Designing a nanobody against the flagellar protein FliT

An aspartate projects from a helix of Clostridium FliT, the target here, and the starting nanobody surrounds it with arginine and tyrosine side chains. All the structures and outcomes described below come from computation, and none has been measured in an experiment.

Target sequence: MIKELLEKYNKLNIDCIEAVEKDDVEKLNILLKEKDLIIGKIDNIKYTADEFKRYAQEIDLVNVENQLERVIKEKKEEVKNKIKNTAISKNAVGAYSNANFTNSGIFNKKI

Starting nanobody: DVQLQASGGGSVQAGGSLRLSCVASQNIDDFLSIGWYRQVPGSQRERVALIFLTSTFYAGSVEGRFTISRDNAKNSIYLQMNNLKPEDSAVYYCRATYDDSYWGQGTQVTVSS

This is the structural model for those sequences.
């Protein structure tokens, strides 16, 4: 149950990375909404922290999530630099701002 | 069992700000998810903001106005709410998930026009 949901969540992470790399803002927004739906399903099931950590390690979830954070940050900076030259880039900044990450992840990256 | 104590609600005029706090009875470093939910009487609880692993998620209606954060040293979870609107009026609950889900008692937020 939790294993399958984590696998689906992490596949969405990988798809998000691809969408960011292709500047496909519309696809990224759809994928982020799908991630939110998976989290809702996880909220409704029982599992132990040990189960979660074991399955997350098997699929490299934390590292994939960190990779997504990194590519979004890099794309935000790239788009921000282009804003000096064109107004068109403003829409891309809005989409990438939806994928925020917290500094608390520094302590919890090894779940 | 985890105990969560929510506070920081109150009455403000539209456009105002509030900061909600939630203090956990134990170390929150190991929690899998930490979030804020709100409920208007007669409706289901709606997820407002969530920290899941390293990611944050916000309801579309609060995007850009609300910020969730945590301070592990204080075992605390925060919701900074800016540019408040009358439709933000609700009871706000913090939730933390480890082996089960734990809920705070709620704090009332009232936004007048």
């Amino acid at each position: 149950m939790i294993k399958e949901l984590l696998e689906k969540y992490n596949k969405l992470n990988i798809d998000c990375i691809e969408a960011v790399e292709k500047d496909d803002v519309e696809k990224l927004n759809i994928l982020l909404k799908e991630k939110d739906l998976i989290i809702g399903k996880i909220d409704n099931i029982k599992y132990t922290a040990d189960e979660f950590k074991r399955y997350a390690q098997e699929i490299d979830l934390v590292n994939v999530e960190n990779q997504l954070e990194r590519v979004i940050k890099e794309k935000k900076e790239e788009v921000k630099n282009k804003i000096k030259n064109t107004a068109i880039s403003k829409n891309a900044v809005g989409a990438y701002s939806n994928a925020n990450f917290t500094n608390s992840g520094i302590f919890n990256k090894k779940i | 069992d985890v105990q969560l104590q929510a506070s920081g609600g109150g009455s403000v005029q539209a456009g105002g700000s509030l900061r909600l706090s939630c203090v956990a009875s134990q170390n929150i470093d190991d929690f899998l998810s930490i979030g804020w939910y709100r409920q208007v009487p007669g409706s289901q609880r709606e997820r407002v903001a969530l920290i899941f692993l390293t990611s944050t998620f916000y309801a579309g209606s609060v995007e850009g106005r609300f910020t969730i954060s945590r301070d592990n040293a204080k075992n605390s979870i925060y919701l900074q709410m800016n540019n408040l609107k009358p439709e933000d009026s609700a009871v706000y609950y913090c939730r933390a998930t480890y082996d089960d889900s734990y809920w705070g008692q709620g704090t009332q937020v009232t936004v007048s026009s």

Residues are numbered sequentially along each chain, without an antibody numbering scheme. The target's aspartate is Asp43, met by the binder's framework residues Tyr37 and Arg47 and by Arg95 in CDR3, the third binding loop. The binder's CDR1 lies against target Tyr47, while CDR2 spans target Tyr9, Ile39, Leu61 and Glu65. Both chains have a Phe52. Each round makes one mutation in the best design so far and is judged against that design.

1. What happens with glutamate in place of Leu53, in the binder's CDR2? Result: Predicted affinity is far lower, and leucine stays. Leucine rests against target Phe52, Leu61 and Glu65, whereas the variant cannot be placed on the target reliably. A negative charge probably suits neither the hydrophobic residues nor the nearby acid.

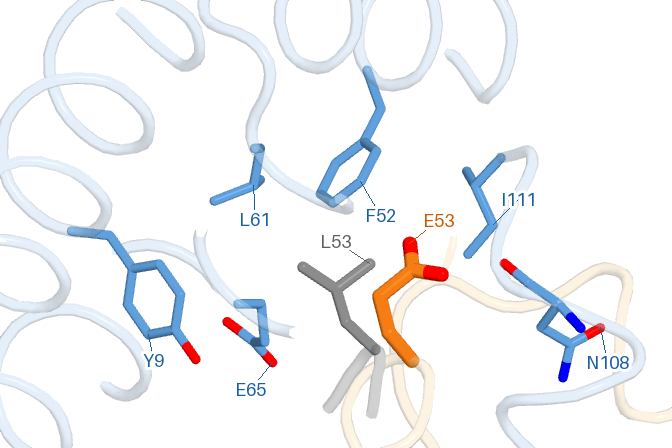
Glutamate (orange) in place of binder Leu53 (gray), overlaid on the earlier pose, with target residues including Phe52, Leu61 and Glu65 in blue. In every panel, a dashed line is a polar contact in that particular model; only those that persist from model to model count as bonds in the text.

2. How does the binder fare with tyrosine in place of Arg95, in CDR3? Result: The mutation is computed to be unfavorable and is dropped. Arginine forms a salt bridge with target Asp43 and a hydrogen bond to its backbone. No dependable binding arrangement emerges with tyrosine, plausibly because a neutral ring cannot supply the charge pairing.

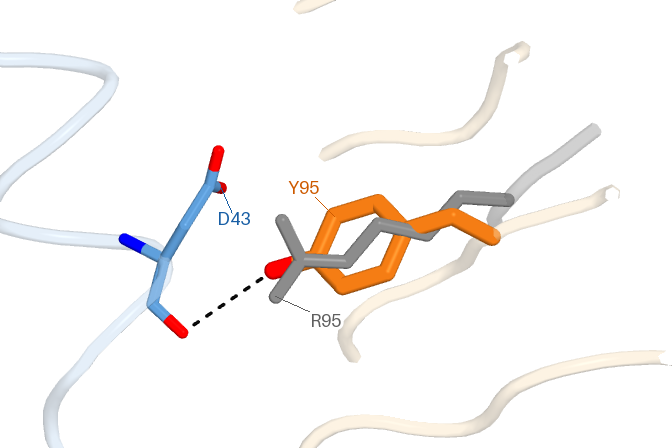
Tyrosine in place of binder Arg95, with target Asp43.

3. What is the effect of glutamine in place of the binder's Phe52, in CDR2? Result: This is predicted to be very damaging, so phenylalanine remains. Its ring nestles among target Tyr9, Ile39 and Phe52. With glutamine the binder's position becomes uncertain, which suggests that a polar amide is a poor match for this hydrophobic patch.

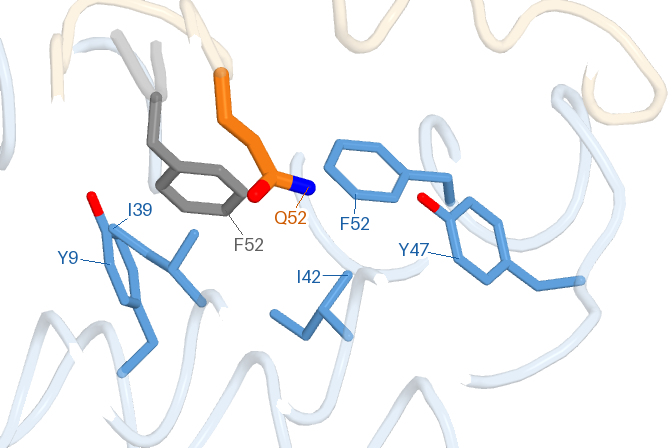
Glutamine in place of binder Phe52, with target Tyr9, Ile39 and Phe52.

4. What about serine in place of the binder's Arg95? Result: Predicted affinity is lower, and arginine is kept. The variant has no clear placement on the target. Small serine and bulky tyrosine both fall short, so the likely common cause is loss of the salt bridge to target Asp43.

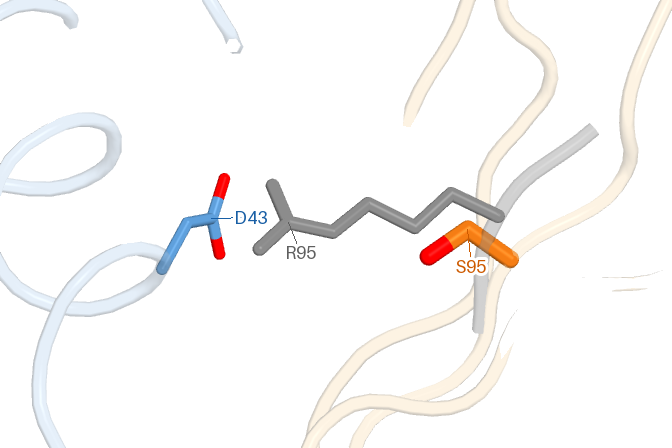
Serine in place of binder Arg95, with target Asp43.

5. What does lysine in place of the binder's Leu53 do? Result: It is predicted to be very harmful and is discarded. Lysine could in principle pair with target Glu65, yet no trustworthy complex is obtained. Since either charge fares badly, leucine's hydrophobic contact with target Phe52 and Leu61 appears to be what matters.

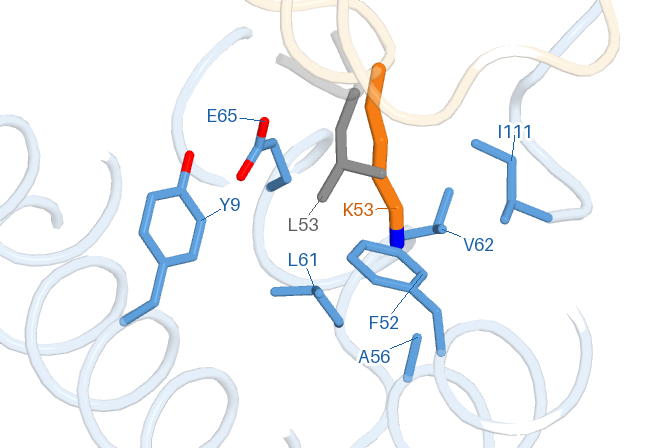
Lysine in place of binder Leu53, overlaid on the earlier pose, with target Phe52, Leu61 and Glu65.

6. What follows from isoleucine in place of Leu32, in the binder's CDR1? Result: Predicted affinity is higher, making this the best design so far. Both side chains touch target Tyr47 and Phe52. Elsewhere, binder Phe52 gains contact with target Ile42, while binder Arg95 loses its hydrogen bond to the target Asp43 backbone and binder Tyr98 leaves target Ala49. The different branching may let the hydrophobic surfaces fit more closely.

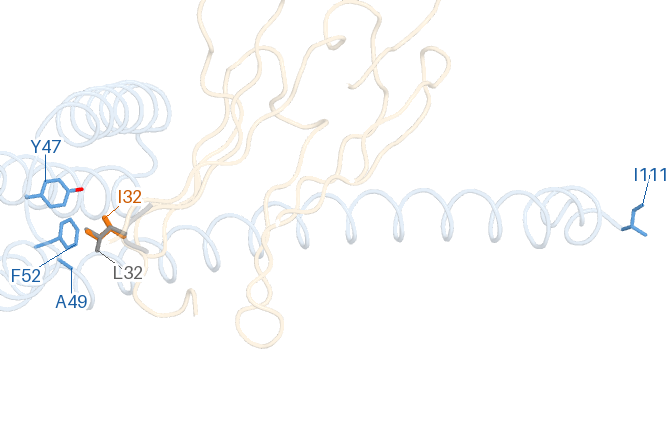
Isoleucine in place of binder Leu32, with target Tyr47, Ala49 and Phe52.

7. How does valine in place of the binder's Ile32 compare? Result: The change is computed to be unfavorable, so isoleucine stays. Valine still reaches target Tyr47 and Phe52, but the binder shifts: its Phe57 leaves target Asp36, and its Arg95 regains the bond to the target Asp43 backbone. Valine is one carbon smaller, and keeping the same contacts may require a less suitable overall position.

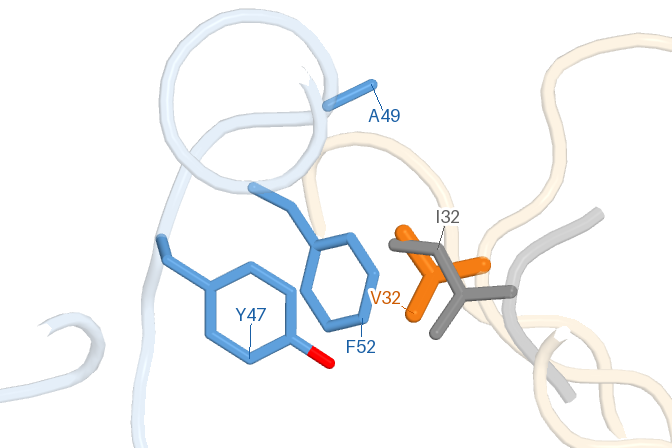
Valine in place of binder Ile32, with target Tyr47, Ala49 and Phe52.

8. What happens with lysine in place of Thr54, in the binder's CDR2? Result: The mutation is predicted to be advantageous and is carried forward. In the best design so far, threonine only grazes target Glu65 and Asn66. Lysine makes a hydrogen bond to target Asn66, a salt bridge with Glu69 and a backbone-to-backbone hydrogen bond with Thr102. Binder Phe57 also meets target Tyr9, and binder Arg95 bonds to the target Asp43 backbone. The gain could come from the charge, the backbone pairing or these wider adjustments.

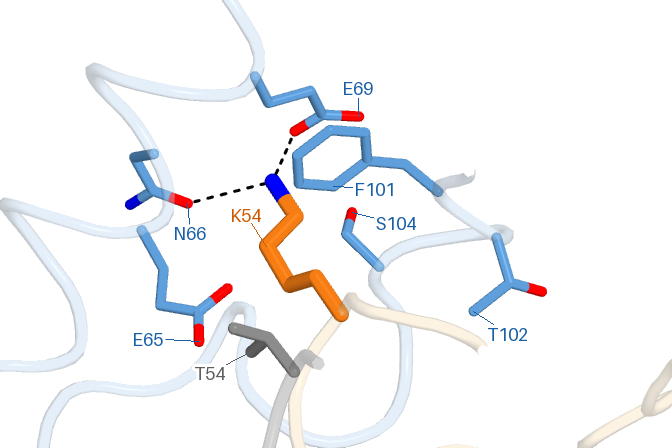
Lysine in place of binder Thr54, with target Glu65, Asn66, Glu69 and Thr102.

9. What is the effect of serine in place of Asp29, in the binder's CDR1? Result: Predicted affinity is about the same, and aspartate is retained. It only brushes the target loop from Gly105 to Phe107, and serine makes no lasting contact, so there seems to be little to lose here.

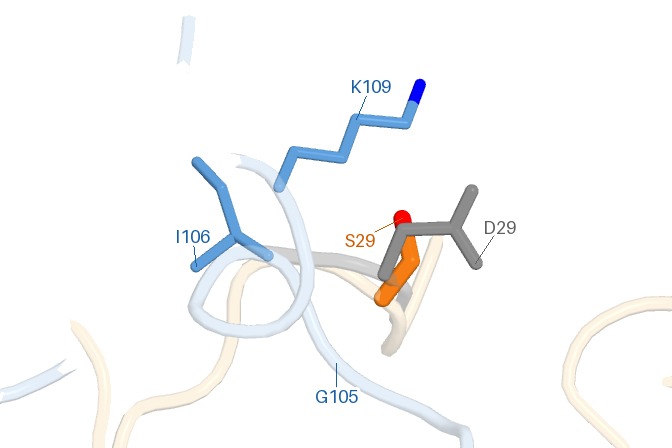
Serine in place of binder Asp29, with target Gly105, Ile106 and Lys109.

10. What does histidine in place of Tyr58, in the binder's CDR2, do? Result: It is predicted to be tolerated, with no clear gain, and is not adopted. Tyrosine skims target Asp36 and Asn100, while histidine finds no consistent partner. Contacts appear elsewhere, including a salt bridge from binder Asp30 to target Lys110, without changing the outcome.

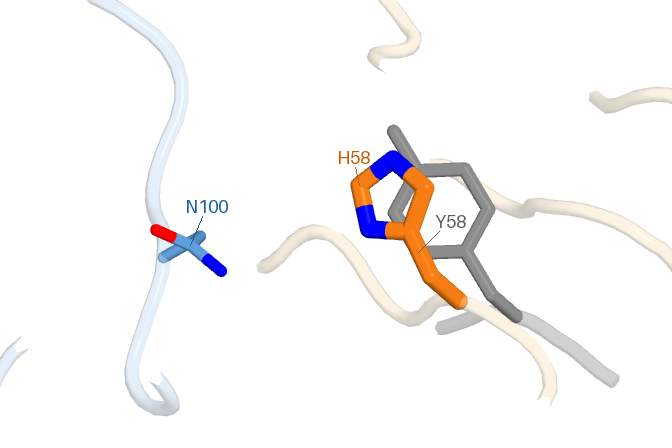
Histidine in place of binder Tyr58, with target Asn100.

11. How does the binder fare with arginine in place of its Leu53? Result: Predicted affinity is lower, and leucine stays. Arginine keeps contact with target Phe52 and forms a salt bridge with Glu65, but gives up target Leu61 and Phe107. The binder moves, its Ser55 trading a hydrogen bond with target Glu65 for one with Tyr9, and its Phe57 leaving that tyrosine. The new charge pair apparently cannot repay the lost hydrophobic packing.

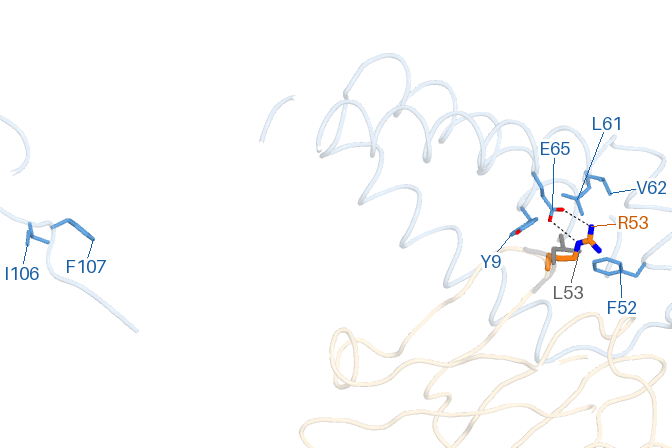
Arginine in place of binder Leu53, with target Phe52, Leu61, Glu65 and Phe107.

12. What about serine in place of Asp30, in the binder's CDR1? Result: The mutation is predicted to be harmless but brings no benefit, so the design is unchanged. A salt bridge with target Lys109 gives way to a faint touch on target Ile106, while binder Asp100 gains a salt bridge with target Lys46. Either the lost pairing matters little or the new one offsets it.

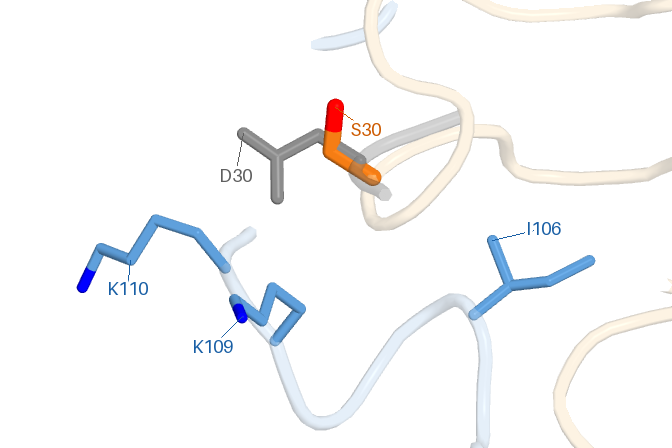
Serine in place of binder Asp30, with target Ile106, Lys109 and Lys110.

13. What follows from isoleucine in place of Ser33, in the binder's CDR1? Result: Predicted affinity is far higher, and this becomes the best design so far. Serine scarcely reaches target Ile106, whereas isoleucine lies against target Ile42 and Asp43. Binder Leu50 gains contact with target Ile39 and Asp43, and the backbone of binder Ser55 bonds to target Glu65. Binder Arg47 loses its salt bridge with target Asp36, and binder Leu53 leaves target Phe52. The larger hydrophobic side chain probably fills space against the helix, outweighing those losses.

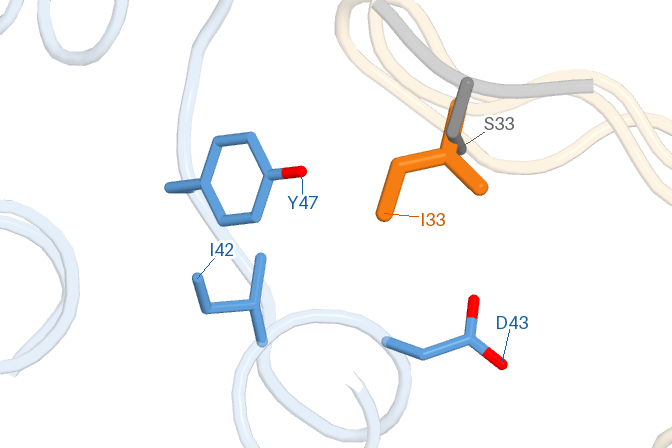
Isoleucine in place of binder Ser33, with target Ile42, Asp43 and Tyr47.

14. What happens with glutamate in place of the binder's Phe52? Result: The change is computed to be highly unfavorable and is rejected. Without the ring against target Tyr9, Ile39 and Phe52, the binder has no well-defined placement. As with glutamine, a polar group seems ill suited to this patch, and burying a charge is generally costly.

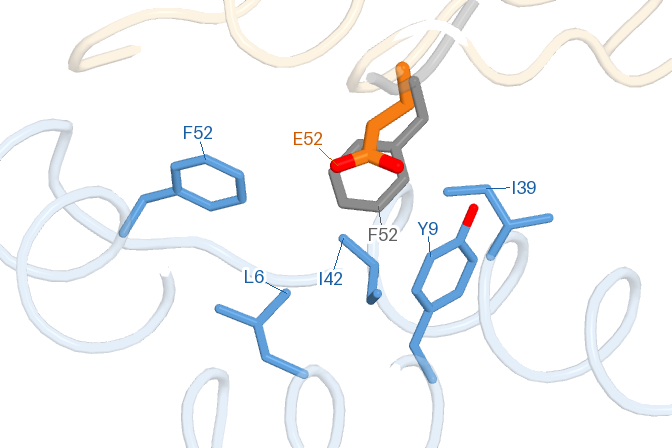
Glutamate in place of binder Phe52, overlaid on the earlier pose, with target Tyr9, Ile39 and Phe52.

15. What is the effect of isoleucine in place of Thr56, in the binder's CDR2? Result: Predicted affinity hardly changes, and threonine is kept. Threonine pairs its backbone with that of target Asn100 and touches Thr102, while isoleucine holds no stable contact. Binder Arg47 switches from target Asp43 to Asp36, and binder Ile33 loses target Ile42. Threonine's contacts with the target loop appear dispensable.

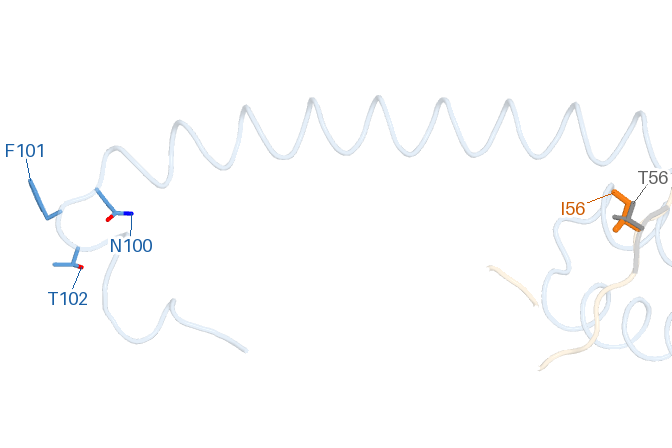
Isoleucine in place of binder Thr56, with target Asn100, Phe101 and Thr102.

16. What does arginine in place of Tyr98, in the binder's CDR3, do? Result: It is computed to be roughly neutral and is not taken forward. Tyrosine leans on target Ala49, while arginine makes only glancing contact with target Tyr47 and Ala49. That small patch of packing probably contributes little.

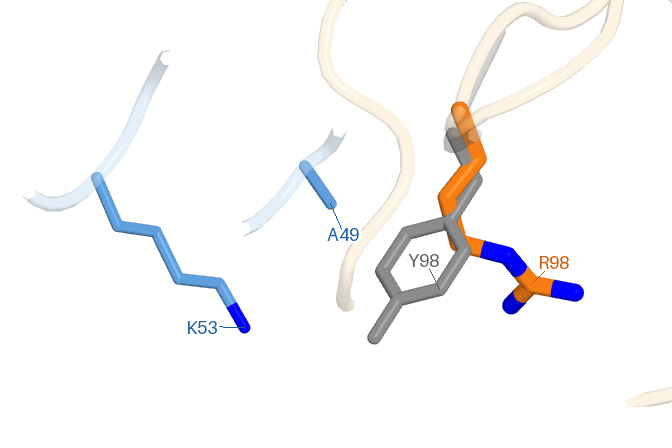
Arginine in place of binder Tyr98, with target Ala49 and Lys53.

17. How does tryptophan in place of the binder's Phe52 compare? Result: Predicted affinity is far lower, so phenylalanine stays. Tryptophan keeps the old partners, adds target Leu6 and Ile42, and forms a hydrogen bond with target Tyr9. Binder Arg47 also gains contacts with target Asp43 and Asn44. However, binder Ile33, Tyr37 and Leu50 lose their packing against target Ile42, Asp43 and Ile39, respectively. The larger ring may make its own contacts at the cost of wedging its neighbors away.

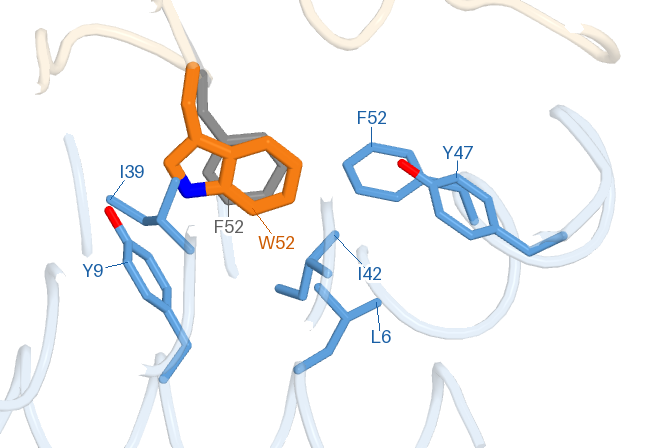
Tryptophan in place of binder Phe52, with target Leu6, Tyr9, Ile39, Ile42 and Phe52.

18. What happens with threonine in place of the binder's Lys54, restoring the starting residue? Result: Predicted affinity is about the same, and lysine is retained. The salt bridge with target Glu69 goes, but threonine bonds to target Glu65, touches Ser104 and keeps the backbone pairing with Thr102. Binder Thr56 and Tyr58 also gain contacts with target Asn100. Lysine's advantage in round 8 thus seems to depend on the surrounding design, perhaps because threonine now makes the backbone pairing too.

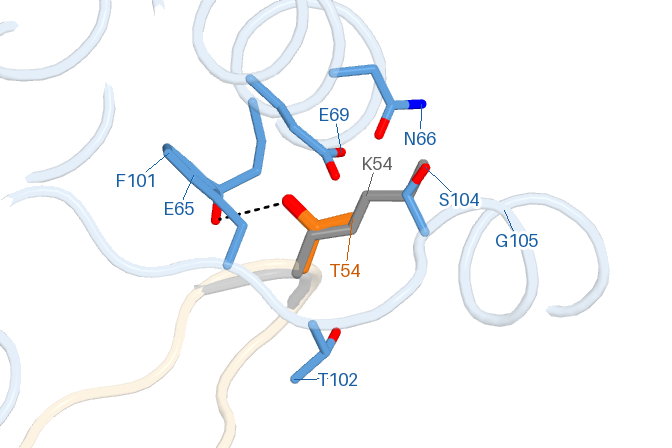
Threonine in place of binder Lys54, with target Glu65, Glu69, Thr102 and Ser104.

The best design overall comes from round 13. It carries isoleucine in place of Leu32, isoleucine in place of Ser33 and lysine in place of Thr54. Its predicted affinity is far higher than that of the starting nanobody, and its interface is modelled with confidence.

Final nanobody: DVQLQASGGGSVQAGGSLRLSCVASQNIDDFIIIGWYRQVPGSQRERVALIFLKSTFYAGSVEGRFTISRDNAKNSIYLQMNNLKPEDSAVYYCRATYDDSYWGQGTQVTVSS

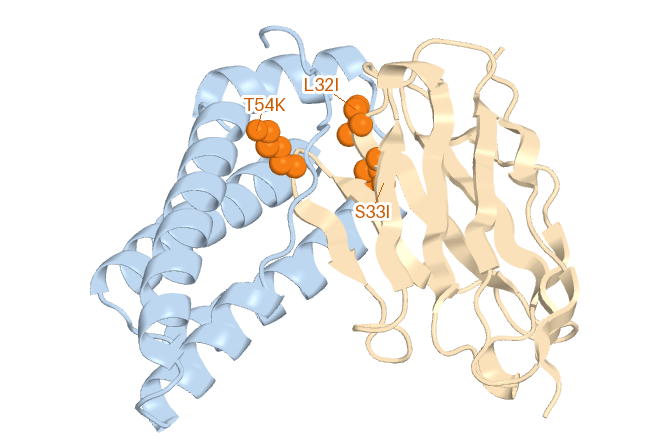
The whole final complex, with the target pale blue, the binder pale orange and the side chains that differ from the start as orange spheres.

Against FliT, the predictions favor a closely fitted hydrophobic center. Binder position 52 does best with phenylalanine against target Tyr9, Ile39 and Phe52, and position 53 with leucine beside target Leu61. Isoleucine is preferred at binder position 32, against target Tyr47 and Phe52, and especially at position 33, against target Ile42 and Asp43.

Beside this center, the predictions favor arginine at binder position 95 to pair with target Asp43. Binder Tyr37 and Arg47 also meet that aspartate, though neither is tested by mutation. Binder position 54 accepts lysine or threonine in the final setting, and positions 29, 30, 56, 58 and 98 each tolerate the one replacement tried. The changes to avoid in the binder, according to the predictions, are a polar or oversized side chain at 52, either charge at 53, a smaller side chain at 32 and loss of the arginine at 95.